Side-chain swaps in a minibinder against a MarR family regulator

The target was a DNA-binding transcriptional regulator of the MarR family from Nocardiaceae.

Target sequence: MAVRTTTAEALVEEVFLFGRALKNAVTTGDESSPLPQALTGVLAILATEGECRQTDLANRLCVSQSALSRQIADLVDLGYIDRTPDPDDKRASRVCVSAEGQQKLAVIWDRRARRLREMLSEWSETEALAALDSIRKLNTTFNEDAHDAAHLKLIAR

Starting binder sequence: MSALPSGISASLFRLFVFLDLLDQLEEQVREEFEAAGGSGESAEALRERVYAEAKRRAEAYMRRLSQ

Backbone model:
């Protein structure tokens, strides 16, 4: 029997609700950390990039230099980022994540990973694999319609 | 970023980076749109526009990260 319209609509609604629930579940408990979420984002990106010029980081993120500079200053004050003057431009800085910053990020991410495992701890392997297969099928179905449509809509053809 | 802390899988690492980046970009883009002045749109429409742009930037960054 082909899927009923009401079942198809319920699937889409559940996927939408699931995305928000996942984000909330992953980040719940971060508030026991003194590090605001936006500052965690800056720290995470800099850890990924390695030492770089602050201007280069702002350009890669497509954000204003002044707004990023305020967030970097906060992280320097917390001891999570090391900042030194750029020898070629006294108004620019080179930044990198400090050892304490790396430790802080590791604690946050380890806690998130543990929480995700705990949420699924009562699932059997069979249940998890079945859910994974169903989710992959949904992703494939949605992406077949997309067929680079997101790229084409940016061009407004 | 080949070495992942605490044994976190590459997929979880990418998820955590994306979620944190998205929150950072939402704050930045909101400030940019507010500094450019209002367009007369509702608060809901503004939030949607901010989210769409922040998501676009986060996705572009993640694609570069994947190489």
């Amino acid at each position: 029997m082909a899927v009923r319209t009401t079942t198809a609509e319920a699937l889409v609604e559940e996927v939408f609700l699931f995305g928000r629930a996942l984000k909330n579940a992953v980040t719940t408990g971060d508030e026991s950390s003194p590090l605001p979420q936006a500052l965690t984002g800056v720290l995470a990106i800099l850890a990924t990039e390695g030492e770089c010029r602050q201007t280069d980081l702002a350009n890669r993120l497509c954000v204003s230099q002044s707004a990023l500079s305020r967030q970097i200053a906060d992280l320097v004050d917390l001891g999570y980022i090391d900042r030194t003057p750029d020898p070629d431009d006294k108004r620019a800085s080179r930044v990198c994540v400090s050892a304490e910053g790396q430790q802080k990020l590791a604690v946050i991410w380890d806690r998130r990973a543990r929480r995700l495992r705990e949420m699924l701890s009562e699932w059997s392997e069979t249940e998890a694999l079945a859910a994974l297969d169903s989710i992959r099928k949904l992703n494939t179905t949605f992406n077949e319609d997309a067929h680079d449509a997101a790229h084409l809509k940016l061009i407004a053809r | 970023m080949s070495a992942l802390p605490s044994g976190i899988s590459a997929s979880l690492f990418r998820l955590f980076v994306f979620l944190d980046l998205l929150d950072q970009l939402e704050e930045q883009v909101r400030e940019e749109f507010e500094a450019a002045g209002g367009s007369g749109e509702s608060a809901e429409a503004l939030r949607e526009r901010v989210y769409a742009e922040a998501k676009r930037r986060a996705e572009a960054y993640m694609r570069r990260l994947s190489q």

All structures and binding effects described here were computed, and none was measured in an experiment.

With p.Asp20Glu/p.Arg57Gln, binding was predicted to be poorer than for the starting design, which remained the current lead. Binder Asp20 had formed hydrogen bonds with target Gln37 and Trp109 and a salt bridge with Arg112, while binder Arg57 had bonded to the backbone of target Cys62. The variant could not be placed reliably. Glutamate keeps the charge but reaches farther, so it may have fitted poorly, although either swap could be responsible.

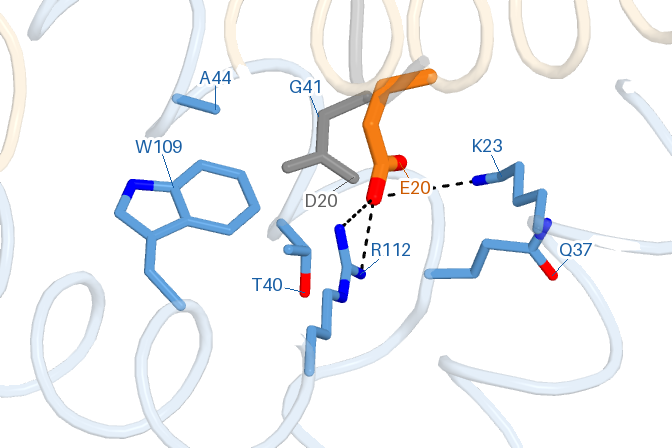
Binder p.Asp20Glu near target Gln37, Trp109 and Arg112, with the old side chain gray, the new one orange and target residues blue. Throughout, dashed lines are the polar contacts of just the one model drawn; the text follows the consensus of the predictions, so the two can differ.

Under p.Phe16Leu/p.Leu19Val/p.Leu25Lys, the modelled interface became weaker, and the swaps were dropped. In the binder's first helix, Phe16 had rested against target Val26, Trp109, Arg112 and Leu116, and Leu19 against Lys23 and Val26. Shrinking both may have left gaps, while lysine brought a charge near target Leu61 and Val63. No dependable model emerged to separate these possibilities.

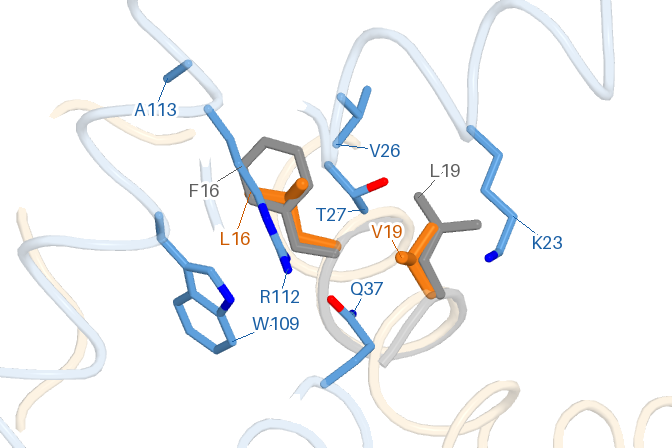
Binder p.Phe16Leu/p.Leu19Val, laid onto the earlier design's pose, near target Lys23, Val26 and Trp109.

Following p.Phe16Gln/p.Asp20Asn/p.Leu21Val, the computed complex was less stable, so the current lead stood. The binder lost its aromatic ring at 16 and the charge that paired with target Arg112, and the side chain touching target Ile45 was shortened. Any of these could have mattered, as the variant's placement was uncertain.

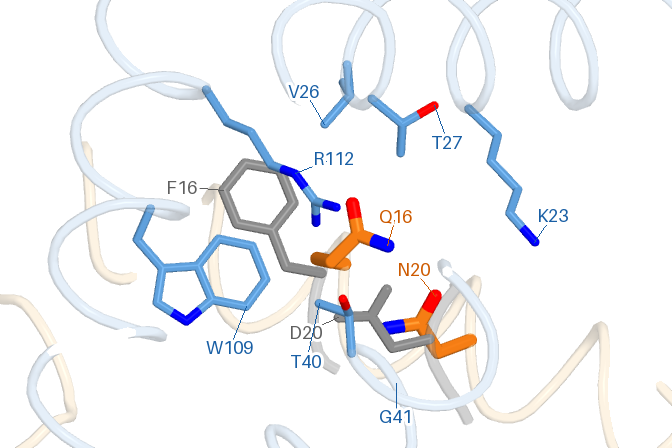
Binder p.Phe16Gln/p.Asp20Asn near target Val26, Trp109 and Arg112.

For p.Leu4Pro/p.Val17Leu, predicted affinity improved, and this variant became the current lead. Binder Val17 had touched only target Trp109, whereas the longer leucine also reached Ala44, Ile45 and Thr48. Neither residue at binder position 4 made a lasting contact. Fuller coverage of this largely nonpolar patch is the likelier explanation, though proline may have helped by stiffening its loop.

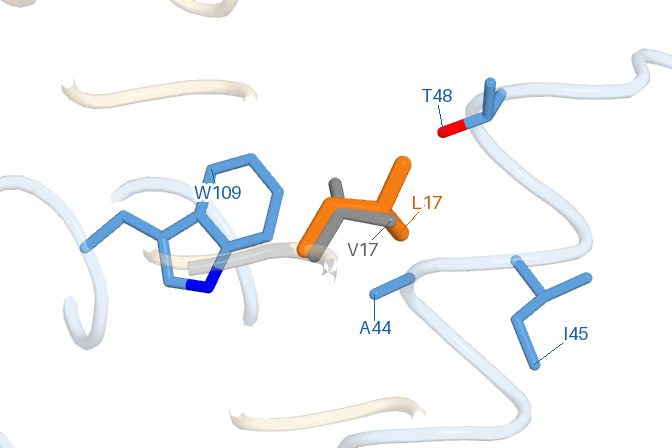
Binder p.Val17Leu near target Ala44, Ile45, Thr48 and Trp109.

When p.Phe16Ala/p.Leu17Phe/p.Lys55Arg was made, binding was expected to be poorer, and the current lead was kept. Alanine removed the binder ring lying against target Val26 and Trp109, and a new ring one position along would point elsewhere, possibly crowding target Ala44 and Ile45. Binder Lys55 had been outside the interface. Without a trustworthy model, these remained inferences.

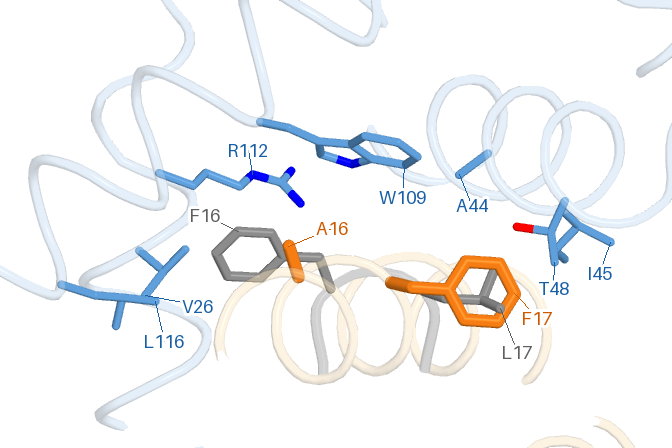
Binder p.Phe16Ala/p.Leu17Phe near target Val26, Ile45 and Trp109.

Under p.Leu19Phe/p.Leu65Ile, the predicted interface was neither appreciably stronger nor weaker, and neither swap was adopted. Binder Phe19 added target Leu22 and Thr27 to its neighbours, but Ile65 only grazed target Thr48, where leucine had sat firmly. Binder Leu17 also slipped off target Trp109, and Tyr61 off Ile45. Gains and losses may have cancelled.

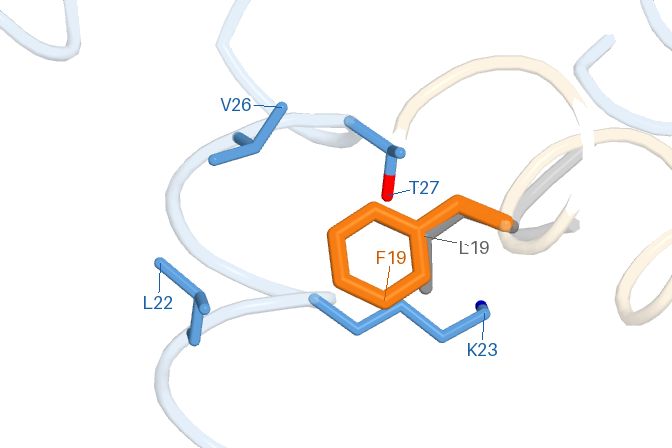
Binder p.Leu19Phe near target Leu22, Lys23, Val26 and Thr27.

Following p.Leu22Ala/p.Gln28Leu, the modelled complex was far less stable, leaving the current lead in place. Binder Gln28 had lain against target Val63 and Ala67 and hydrogen-bonded to Gln71, a bond that leucine's side chain cannot make. Binder Leu22 had no regular target partner but may have supported the fold. The variant's position on the target was unresolved.

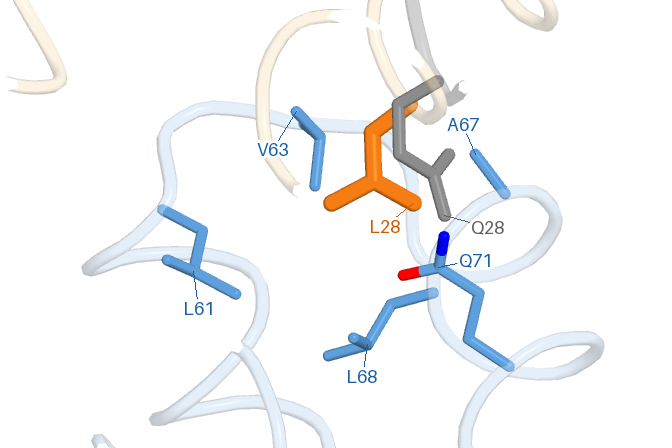
Binder p.Gln28Leu near target Val63, Ala67 and Gln71.

For p.Pro5Ala/p.Leu17Ile/p.Lys55Ala, computed affinity was roughly retained, and the current lead did not change. Binder Ala5 touched target Trp109 as proline had, and position 55 stayed clear of the target. Binder Ile17 kept target Ala44 and Trp109 but lost Ile45 and Thr48, while Leu19 gained target Thr27. The narrower contact at 17 was apparently tolerable in this combination.

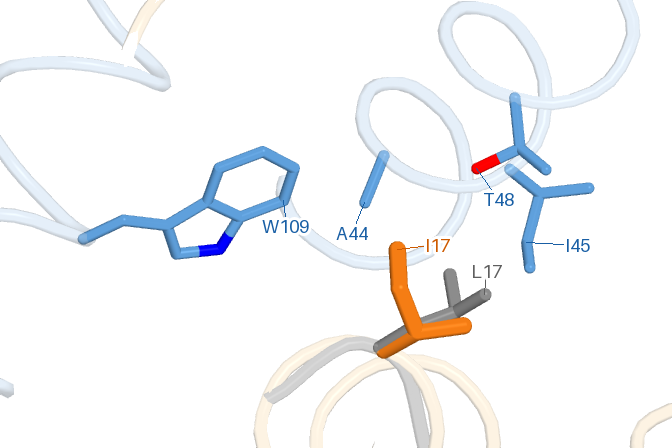
Binder p.Leu17Ile near target Ala44, Ile45, Thr48 and Trp109.

With p.Asp20Leu/p.Arg63Lys, binding was predicted to be poorer, and the variant was set aside. Binder Leu20 fitted against target Thr40, Gly41 and Trp109, but gave up aspartate's hydrogen bond to Trp109 and salt bridge with Arg112. Binder position 63 had no stable contact before or after. Nonpolar bulk seemed an inadequate substitute for a well-placed charge.

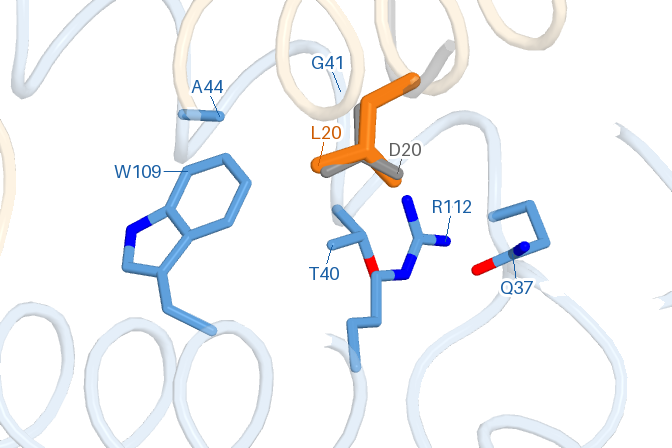
Binder p.Asp20Leu near target Thr40, Gly41, Trp109 and Arg112.

Under p.Phe13Ser/p.Gln24Asn, the computed interface became stronger, giving a new current lead. Binder Asn24 kept glutamine's hydrogen bond to target Gln71 and added one to the backbone of Ala38. Binder Ser13 gave up most of phenylalanine's contact with target Thr48 and Trp109, while Ile8 gained target Asp110. The shorter amide may have suited its site better, though its effect was not isolated.

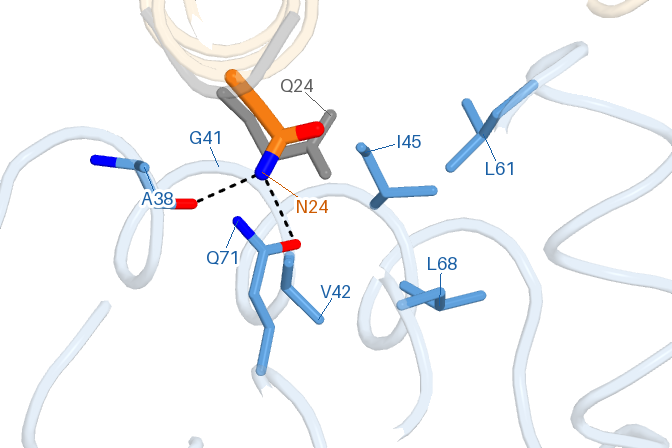
Binder p.Gln24Asn near target Ala38, Val42 and Gln71.

Following p.Arg64Tyr, the complex was predicted to be more stable, and the swap was carried forward. In the binder's second helix, Arg64 had hydrogen-bonded to the backbone of target Arg60, whereas tyrosine lay against that residue. As the only swap, it earned the credit. A flat ring pairs well with arginine, and removing a like charge may also have helped.

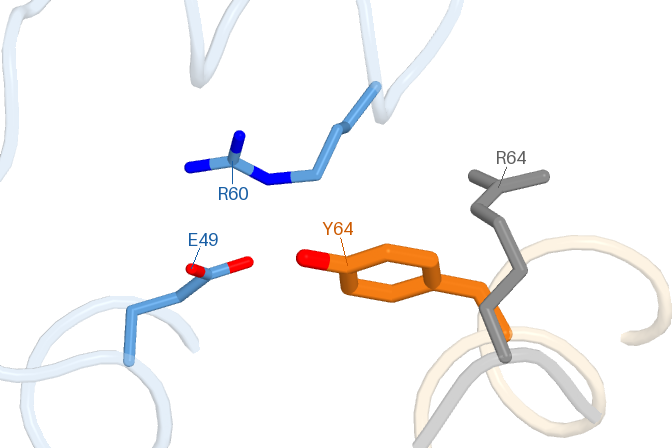
Binder p.Arg64Tyr near target Glu49 and Arg60.

For p.Leu17Ile/p.Asn24Ser, modelled affinity fell below that of the current lead, which was retained. Binder Ile17 touched only target Trp109, losing Ala44, Ile45 and Thr48. Binder Ser24 still bonded to the backbone of target Ala38 but no longer reached Gln71. Isoleucine had been tolerated earlier, which cast suspicion on serine, although isoleucine also covered less this time.

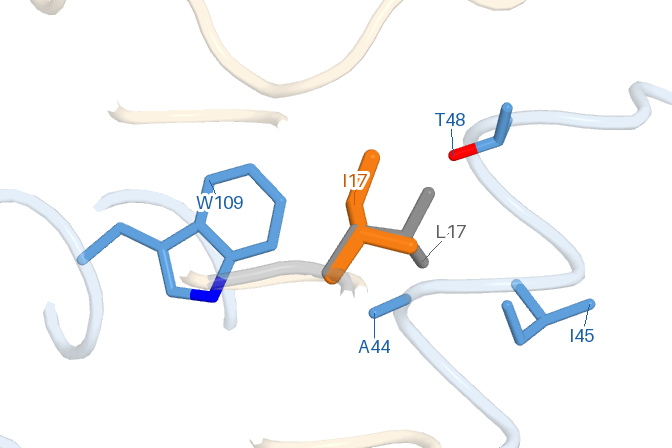
Binder p.Leu17Ile near target Ala44, Ile45, Thr48 and Trp109.

When p.Leu12Ser/p.Phe16Leu was made, binding was expected to be far poorer, and both swaps were discarded. Binder Leu12 had only brushed target Ala113 and Leu116, while Phe16 had filled the space between those residues, Val26, Trp109 and Arg112. As with the earlier replacements of Phe16, no convincing complex formed. That suggested a need for the ring, though it was never swapped alone.

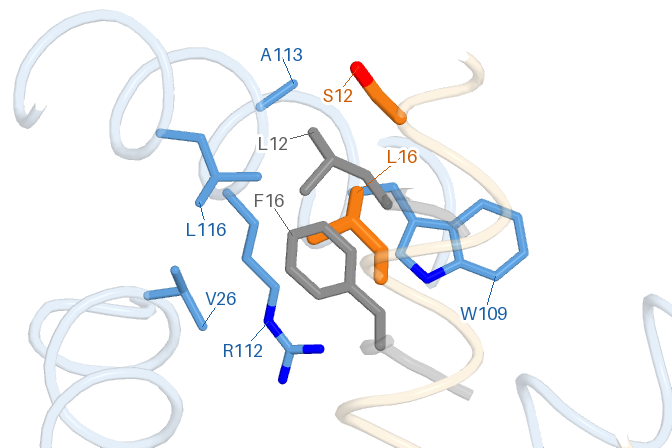
Binder p.Leu12Ser/p.Phe16Leu near target Trp109, Ala113 and Leu116.

Under p.Leu25Met/p.Tyr64Val, the predicted interface became much weaker, and the current lead stayed. Binder Met25 made fuller contact with target Leu61, but Val64 lost hold of target Arg60, and binder Arg57 lost its contacts with target Cys62. Valine, short and a poor helix former, plausibly loosened the second helix's grip on this edge of the site.

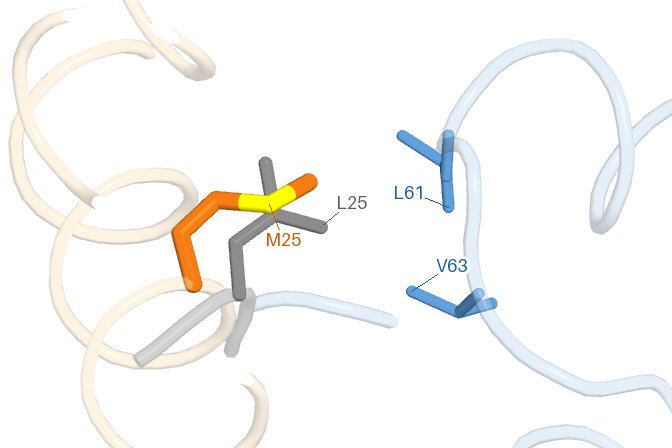
Binder p.Leu25Met near target Leu61 and Val63.

Following p.Pro5Val/p.Glu59Asp, the computed complex was more stable, and the variant took over as the current lead. Binder Val5 met target Leu105, Ala106 and Trp109, just as proline had, and position 59 stayed out of contact. Nearby, binder Pro4 settled against target Ala47 and Trp109, while Ser2 lost a hydrogen bond to the backbone of Ala47. The swapped residues' own contacts did not explain the gain, but a shifted loop might.

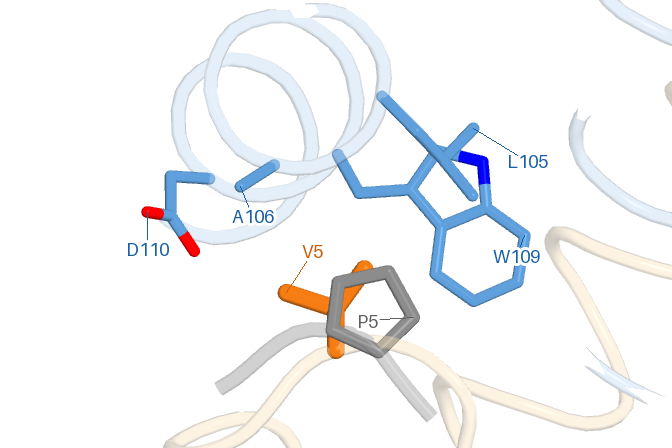
Binder p.Pro5Val near target Leu105, Ala106 and Trp109.

For p.Ser6Pro/p.Asp23Ala/p.Gln28Asn, predicted affinity rose, and all these swaps entered the current lead. Binder Ala23 traded a salt bridge with target Lys23 for contact with Gln37, Asn28 preserved the contacts with target Val63 and Gln71, and Pro6 lay off the target. Binder Asp20 regained its hydrogen bond to target Gln37, and target Thr48 now met binder Pro4 instead of Leu17. Smaller side chains may have let the helix seat better.

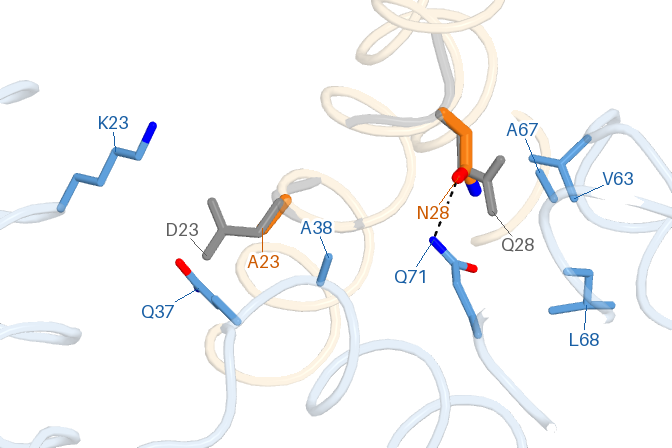
Binder p.Asp23Ala/p.Gln28Asn near target Lys23, Gln37, Val63 and Gln71.

With p.Leu19Phe/p.Asn24Arg, binding was predicted to be far poorer, and the variant was not kept. Binder Phe19 added contacts with target Leu22 and Lys23. Binder Arg24 reached target Val42 and still bonded to Gln71, but lost the hydrogen bond to the backbone of Ala38. Since Phe19 had been tolerated before, the likelier cause was a long, charged side chain in a site suited to a compact amide.

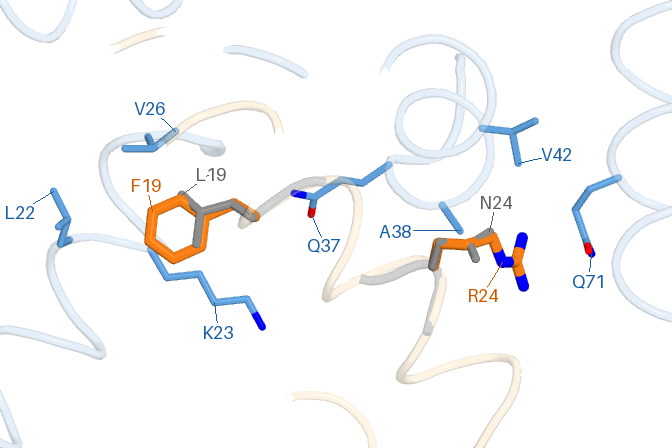
Binder p.Leu19Phe/p.Asn24Arg near target Lys23, Val26, Ala38 and Gln71.

Under p.Ile8Val, the modelled interface was about as strong as before, so the current lead kept isoleucine. Either binder residue rested on target Trp109, and binder Met1 picked up a contact with target Thr48. Isoleucine's extra carbon appeared to contribute little.

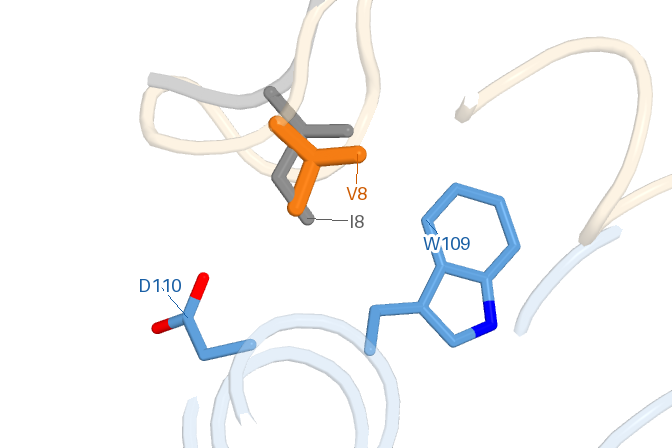
Binder p.Ile8Val near target Trp109 and Asp110.

The best design overall was the one reached with p.Ser6Pro/p.Asp23Ala/p.Gln28Asn. It had a confidently modelled interface and was predicted to bind far better than the starting design.

Final binder sequence: MSAPVPGISASLSRLFLFLDLLANLEENVREEFEAAGGSGESAEALRERVYAEAKRRADAYMRYLSQ

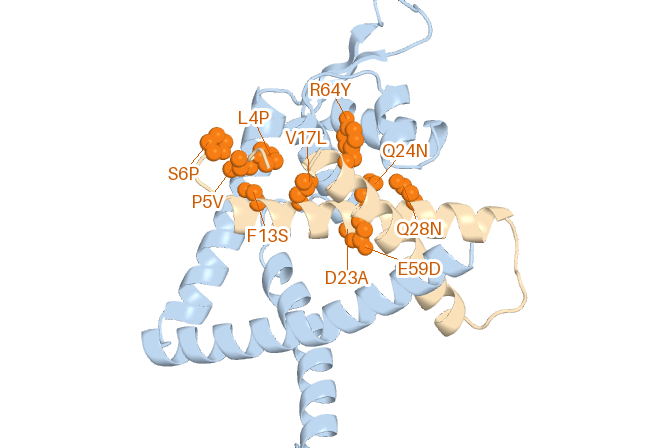
The whole final complex, with the target pale blue, the binder pale orange and side chains that differ from the start shown as orange spheres.

The predictions favored a binder that surrounded target Trp109 with nonpolar side chains: Pro4, Val5 and Ile8 from the loop, and Phe16 and Leu17 from the first helix. Leucine at 17 also covered target Ala44 and Ile45, while binder Leu19 and Leu21 met target Val26 and Ile45, respectively.

The favored polar contacts came from short side chains. Binder Asp20 linked target Gln37, Trp109 and Arg112, Asn24 bridged the Ala38 backbone and Gln71, and Asn28 also bonded to Gln71. On the second helix, the predictions preferred tyrosine at 64 against target Arg60, with Arg57 holding target Cys62. Binder Glu31 and Tyr61 bonded to target Arg70 and Glu49, respectively, but were never varied.

The predictions argued against shrinking binder Phe16, replacing Asp20, putting serine or arginine at 24, removing the amide at 28, or using valine at 64, although each was tried only alongside other swaps. They favored side chains whose length and polarity matched their site, and added bulk was no guarantee of better modelled binding.